Editing a nanobody against a PadR-family transcription regulator

The target is the transcription regulator PadR N-terminal domain-containing protein from the Terrabacteria group.

Target sequence: MARTMSEPTYFILAALLDGPSHGYGVIKLAEQESGGRVRLAVGTLYGALDRLAGAGLVELDREETVQGRPRRYYRITPAGREAVTAEAERMRQAARAVTRRISPRTAQA

Starting nanobody, numbered sequentially rather than by an antibody scheme: QLQLVESGGGLVQAGGSMRLSCAASRNVGTDIMGWHRQAPGKQRELVAKIFYTHTKYADSVKGRFTISRDNTKNTVYLQMNSLKVEDTAVYYCAASDIEGRRTYWGQGTQVTVSS

Nothing here was measured: all structures and outcomes come from computational prediction.

Round 1. What happens when the binder receives F51->M + E99->Y, in CDR2 and CDR3?
Prediction: It binds much more weakly than its parent, the starting design, which is kept. Binder F51 lay against target L57, A79 and A83, while binder E99 hydrogen-bonded to target S6 and T9. The variant cannot be placed reliably, and either edit could be responsible.

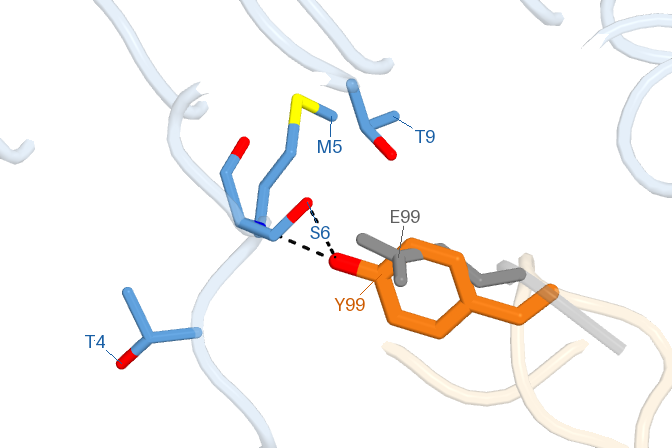
Binder E99->Y near target S6 and T9, with the old side chain gray, the new one orange and target residues blue. Here and below, any dashes link polar atoms that lie close in one sampled model; the discussion ignores those that don't recur across predictions.

Round 2. How does F51->G + E99->H fare at the same binder positions?
Prediction: Binding is again much weaker, so the parent stays. No dependable pose emerges. Glycine removes the ring that covered a nonpolar target patch, and histidine removes the carboxylate that met target S6 and T9, so two footholds may be lost together.

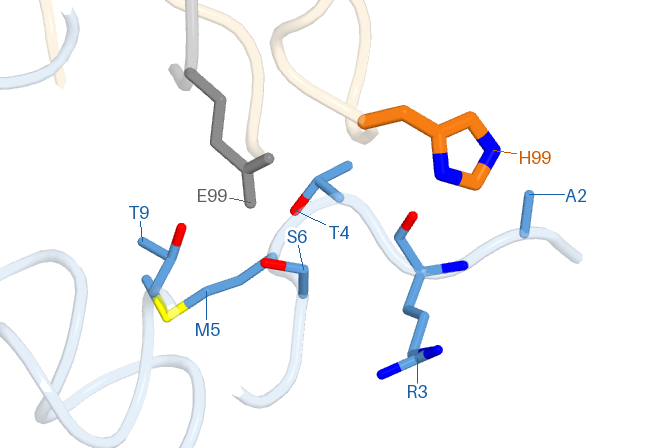
Binder E99->H laid onto the parent's pose, near target M5, S6 and T9.

Round 3. What follows from Y52->N + T53->L in the binder's CDR2?
Prediction: The variant binds more weakly and is dropped. Binder Y52 rested on E82 and A86 of a target helix, and binder T53 hydrogen-bonded to that same glutamate. The new arrangement is uncertain, but asparagine offers less packing surface and leucine has no hydroxyl, either of which could loosen the hold.

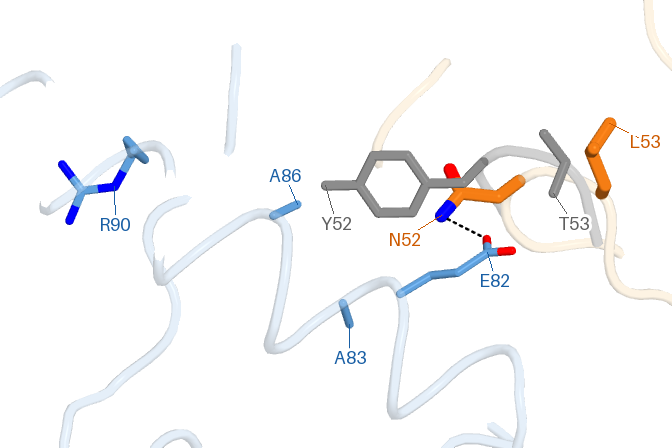
Binder Y52->N + T53->L beside target E82, A83, A86 and R90.

Round 4. What does D31->Y + T53->S + H54->A + E99->D do across the binder's three CDRs?
Prediction: This design binds much more tightly and becomes the parent. Binder S53 hydrogen-bonds to target E82 through both side chain and backbone, and also to the backbone of target A79. Binder D99 keeps the bonds to target S6 and T9 and adds one from its own backbone to target R51. Binder A54 trades histidine's helix contacts for target G56, while binder Y31 only grazes target A2. Shorter side chains may let the loops settle closer, though no single edit can be credited.

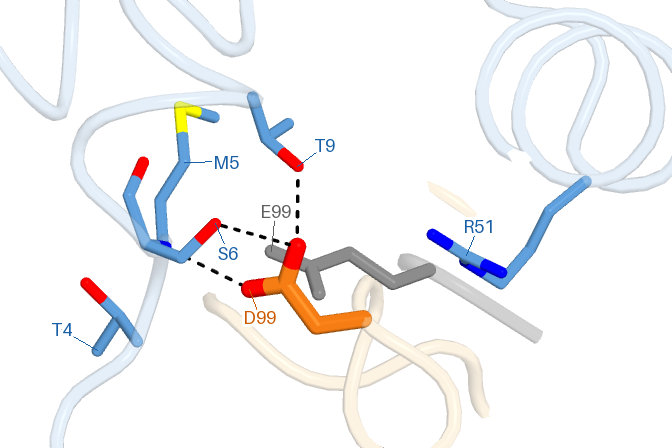
Binder E99->D with target S6, T9 and R51.

Round 5. How does the binder respond to S53->I + D97->N + D99->E + G100->N, in CDR2 and CDR3?
Prediction: It binds much more weakly, and the edits are discarded. Binder D97 and G100 hardly met the target, whereas S53 and D99 each made several hydrogen bonds, making those two the likelier sources of the loss. There is no reliable pose to confirm this, and the starting design did accommodate glutamate at 99.

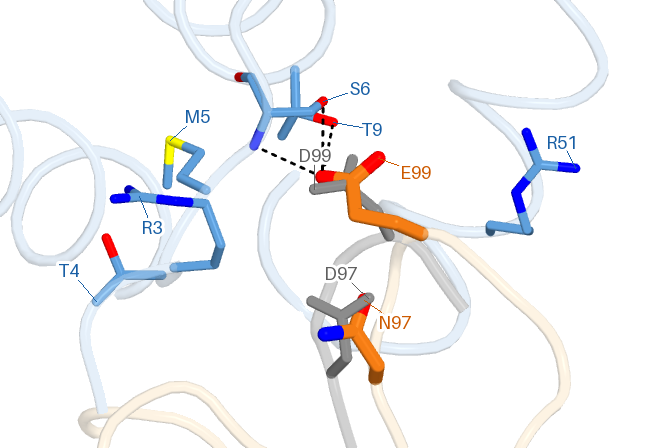
Binder D99->E + D97->N near target R3, S6, T9 and R51.

Round 6. What is the effect of I98->V alone, in the binder's CDR3?
Prediction: The valine design binds more tightly and is carried forward. Isoleucine touched target M5, L52 and L57, and valine keeps only M5. Meanwhile, binder R101 gains a hydrogen bond to the backbone of target T4. The smaller side chain may help the loop sit against the target's N-terminal stretch.

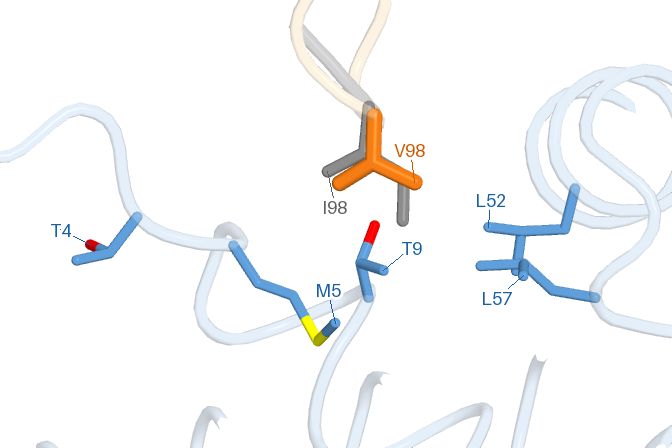
Binder I98->V among target M5, L52 and L57.

Round 7. What comes of R26->F + Y52->R + S53->F + D99->Q, spread over the binder's three CDRs?
Prediction: Much weaker binding leaves the parent in place. Binder R26 only brushed target M1, but binder Y52 covered target A79, E82, A83 and A86, binder S53 bonded to that helix, and binder D99 now had a salt bridge to target R51. The variant has no trustworthy pose. Losing the tyrosine's packing, the serine's hydroxyl or the aspartate's charge could each contribute.

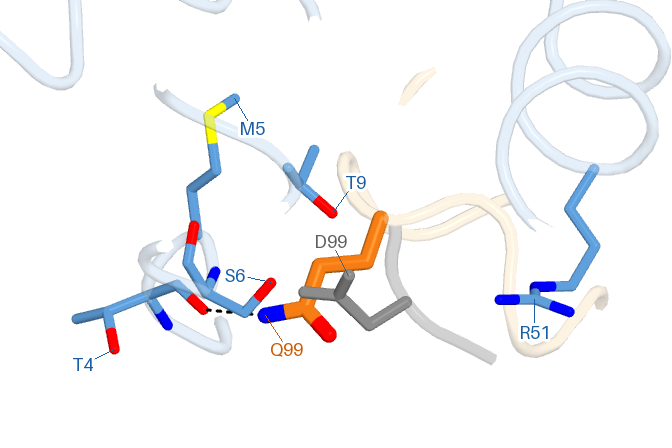
Binder D99->Q near target S6, T9 and R51.

Round 8. How does T55->I + R102->S, in CDR2 and CDR3, affect the binder?
Prediction: It binds more tightly, and both edits join the parent. Binder position 55 has no stable target contact before or after, and serine at 102 gives up a marginal contact with target R3. Removing a positive charge near that arginine might ease repulsion, but the contacts do not explain the gain.

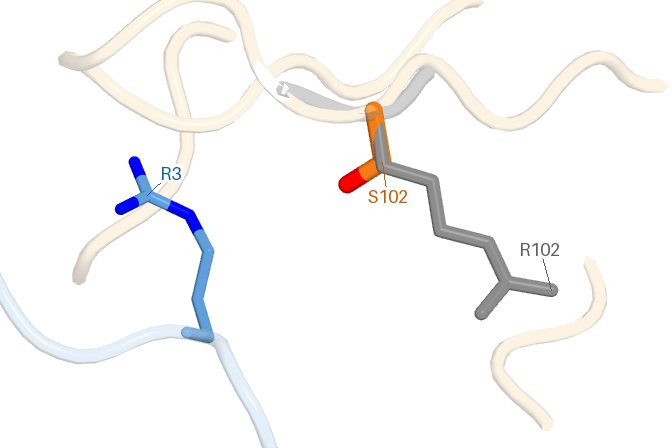
Binder R102->S beside target R3.

Round 9. What results from Y31->W + I32->N + A54->S + S96->I, across the binder's three CDRs?
Prediction: This combination binds more weakly and is set aside. The pose shifts: binder residue 31 moves from target R3 to M1, binder residue 54 leaves target G56, and binder N32 and I96 both engage target A55. Binder K49 and S53 lose their hydrogen bonds to the target backbone at G54 and A79, respectively, which may outweigh the new contacts.

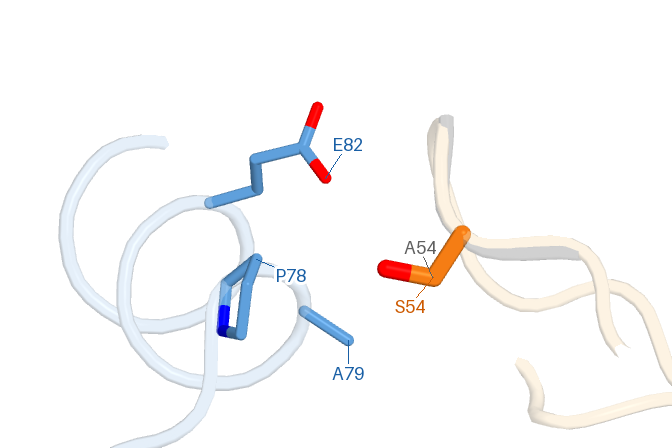
Binder A54->S near target P78, A79 and E82, with the parent laid onto the new pose.

Round 10. How does the binder fare with Y31->H + S53->R + D99->S + R101->I, again in all three CDRs?
Prediction: It binds much more weakly, so none of these edits is kept. Binder Y31 had leaned on target R3, and the other three residues supplied most of the interface's hydrogen bonds. No convincing pose is found, plausibly because the polar anchors in CDR2 and CDR3 are disturbed at once.

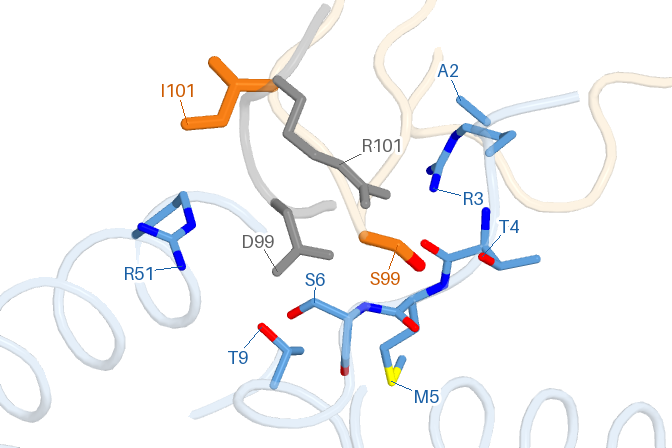
Binder D99->S + R101->I laid onto the parent's pose, near target T4, S6, T9 and R51.

Round 11. What does F51->H do by itself in the binder's CDR2?
Prediction: Binding is essentially unchanged, and the parent retains phenylalanine. Histidine preserves the contact with target L57 and adds a hydrogen bond to the backbone of target A55. Either ring seems adequate, perhaps because the new bond offsets the cost of burying a more polar group.

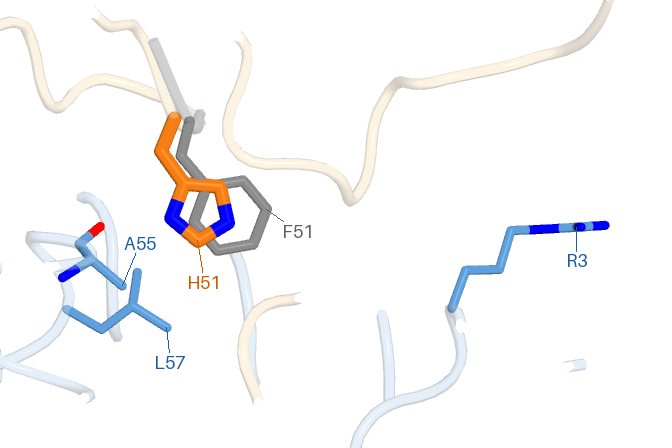
Binder F51->H with target R3, A55 and L57.

Round 12. What happens with S53->Y + V98->E in the binder's CDR2 and CDR3?
Prediction: The pair binds much more weakly and is not adopted. Tyrosine puts a bulky ring where serine bonded to target A79 and E82, and glutamate puts a charge where valine touched the nonpolar target M5. Either mismatch could be to blame, and the variant's placement is unresolved.

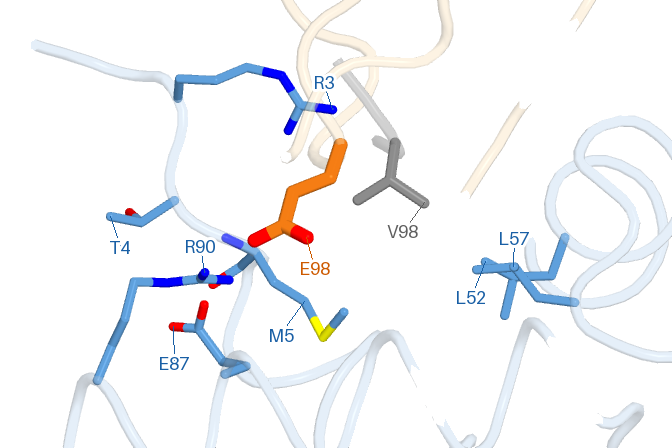
Binder V98->E laid onto the parent's pose, near target M5, L52 and L57.

Round 13. What follows from D99->S alone, in the binder's CDR3?
Prediction: Binding becomes much weaker, so aspartate stays. It bonded to target S6 and T9 and paired with target R51, whereas serine merely skims R51. Binder V98 also loses target M5, and binder R101 loses target T4. This suggests that the carboxylate holds the surrounding loop in place.

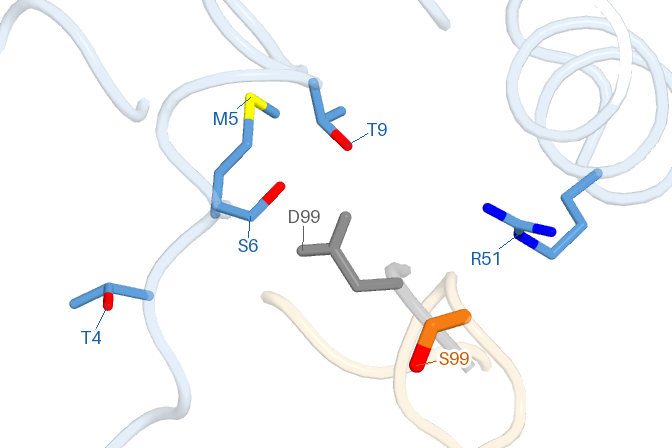
Binder D99->S with target T4, M5, S6, T9 and R51.

Round 14. How does S53->P alone affect the binder's CDR2?
Prediction: With proline, the design binds much more weakly, and serine is retained. Proline has neither a hydroxyl nor a backbone NH, the groups serine offered to target A79 and E82. No reliable pose is available, so the cause could be those missing bonds, a distorted loop or both.

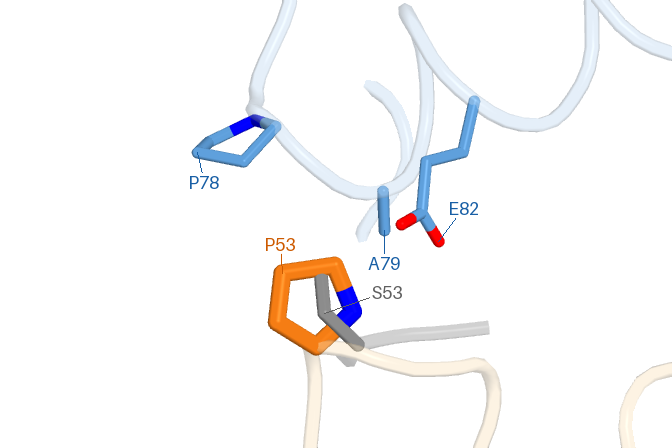
Binder S53->P beside target P78, A79 and E82.

Round 15. What is the outcome of V98->F in the binder's CDR3?
Prediction: The variant binds more weakly, and valine remains. The ring contacts target T9, L52 and L57 in place of M5. Next door, binder D99 loses its packing against target S6 and its backbone bond to target R51. Despite gains elsewhere, including a salt bridge from binder D97 to target R3, the bulk appears to unsettle a more valuable neighbour.

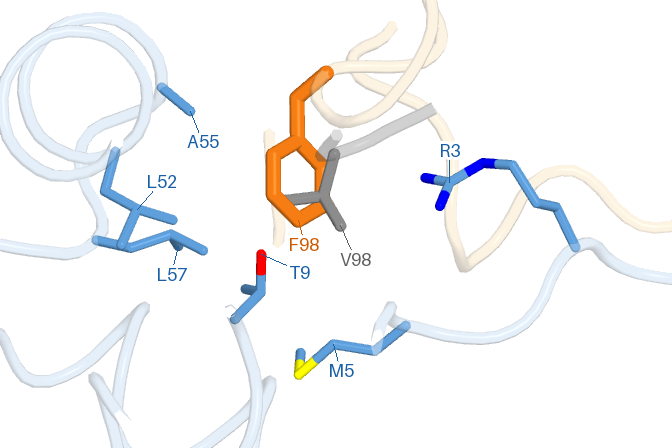
Binder V98->F among target M5, T9, L52 and L57.

Round 16. What does K49->L + R101->S do in the binder's CDR2 and CDR3?
Prediction: The design binds much more weakly, leaving the parent unchanged. Binder K49 and R101 hydrogen-bonded to the target backbone at G54 and T4, respectively. Leucine only brushes target A55 and G56, and serine scarcely reaches target R51. Long hydrogen-bond donors probably suit these backbone sites, though the two effects are not separated here.

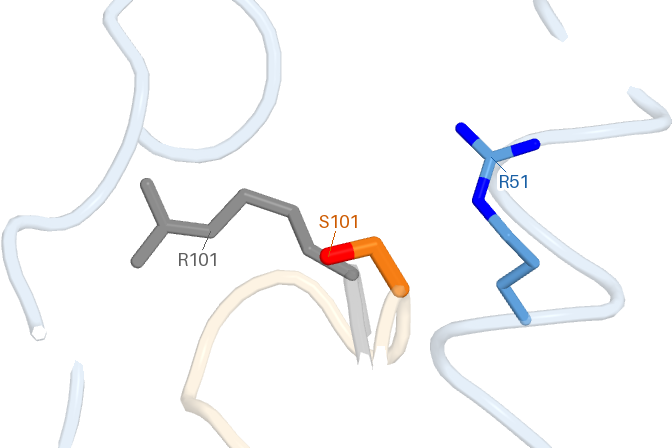
Binder R101->S near target R51, with the parent laid onto the new pose.

Round 17. How does K49->N fare alone in the binder's CDR2?
Prediction: Weaker binding follows, and lysine is kept. The hydrogen bond to the backbone of target G54 disappears, with no lasting contact in its place. Asparagine can donate hydrogen bonds, but it likely lacks the reach or charge useful here.

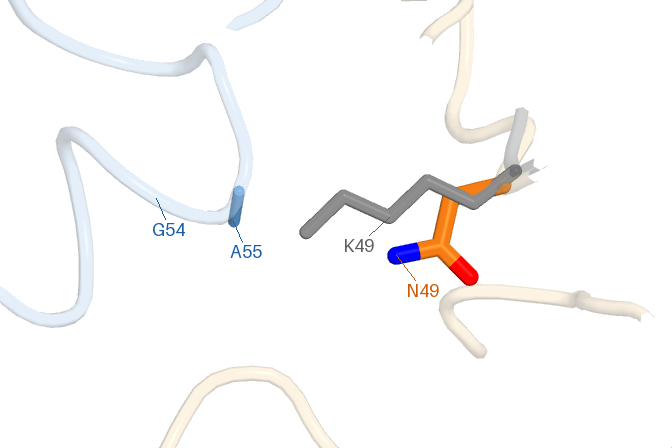
Binder K49->N near target G54 and A55.

The best design overall is that of round 8, which is predicted to bind much more tightly than the start. It carries D31->Y + T53->S + H54->A + T55->I + I98->V + E99->D + R102->S.

Final sequence: QLQLVESGGGLVQAGGSMRLSCAASRNVGTYIMGWHRQAPGKQRELVAKIFYSAIKYADSVKGRFTISRDNTKNTVYLQMNSLKVEDTAVYYCAASDVDGRSTYWGQGTQVTVSS

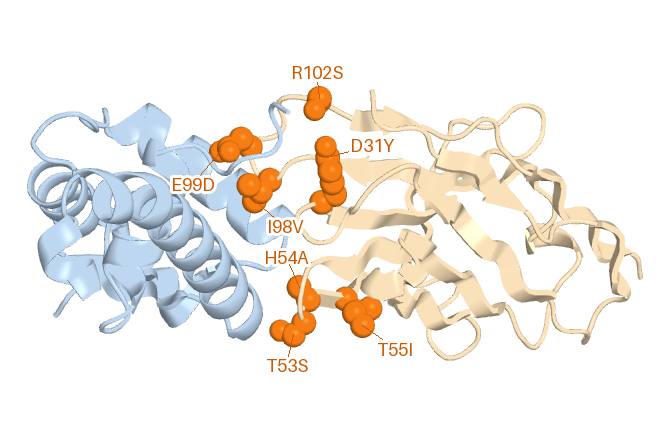
The whole final complex, with the target pale blue, the binder pale orange and side chains that differ from the start as orange spheres.

For this target, the predictions favor a binder with two compact polar anchors. Aspartate at binder position 99 engages target S6, T9 and R51, and serine at binder position 53 engages target A79 and E82. Long, positively charged donors at binder positions 49 and 101 support them by reaching the target backbone, with the clearer evidence for lysine at 49.

Around these anchors, the favored packing comes from a small nonpolar valine at binder 98 against target M5, and phenylalanine or histidine at binder 51 against target L57. Binder Y52 along the target helix, binder Y31 on target R3 and binder A54 on target G56 complete the modelled interface, although none was edited alone.

The predictions argue against removing the binder's carboxylate at 99, placing proline at 53, putting a bulky ring at 98 or shortening the lysine at 49. Large side chains at 53 and a charge at 98 also look unfavorable, though they appeared only alongside other edits. Extra contacts are not expected to help when they disturb the anchors.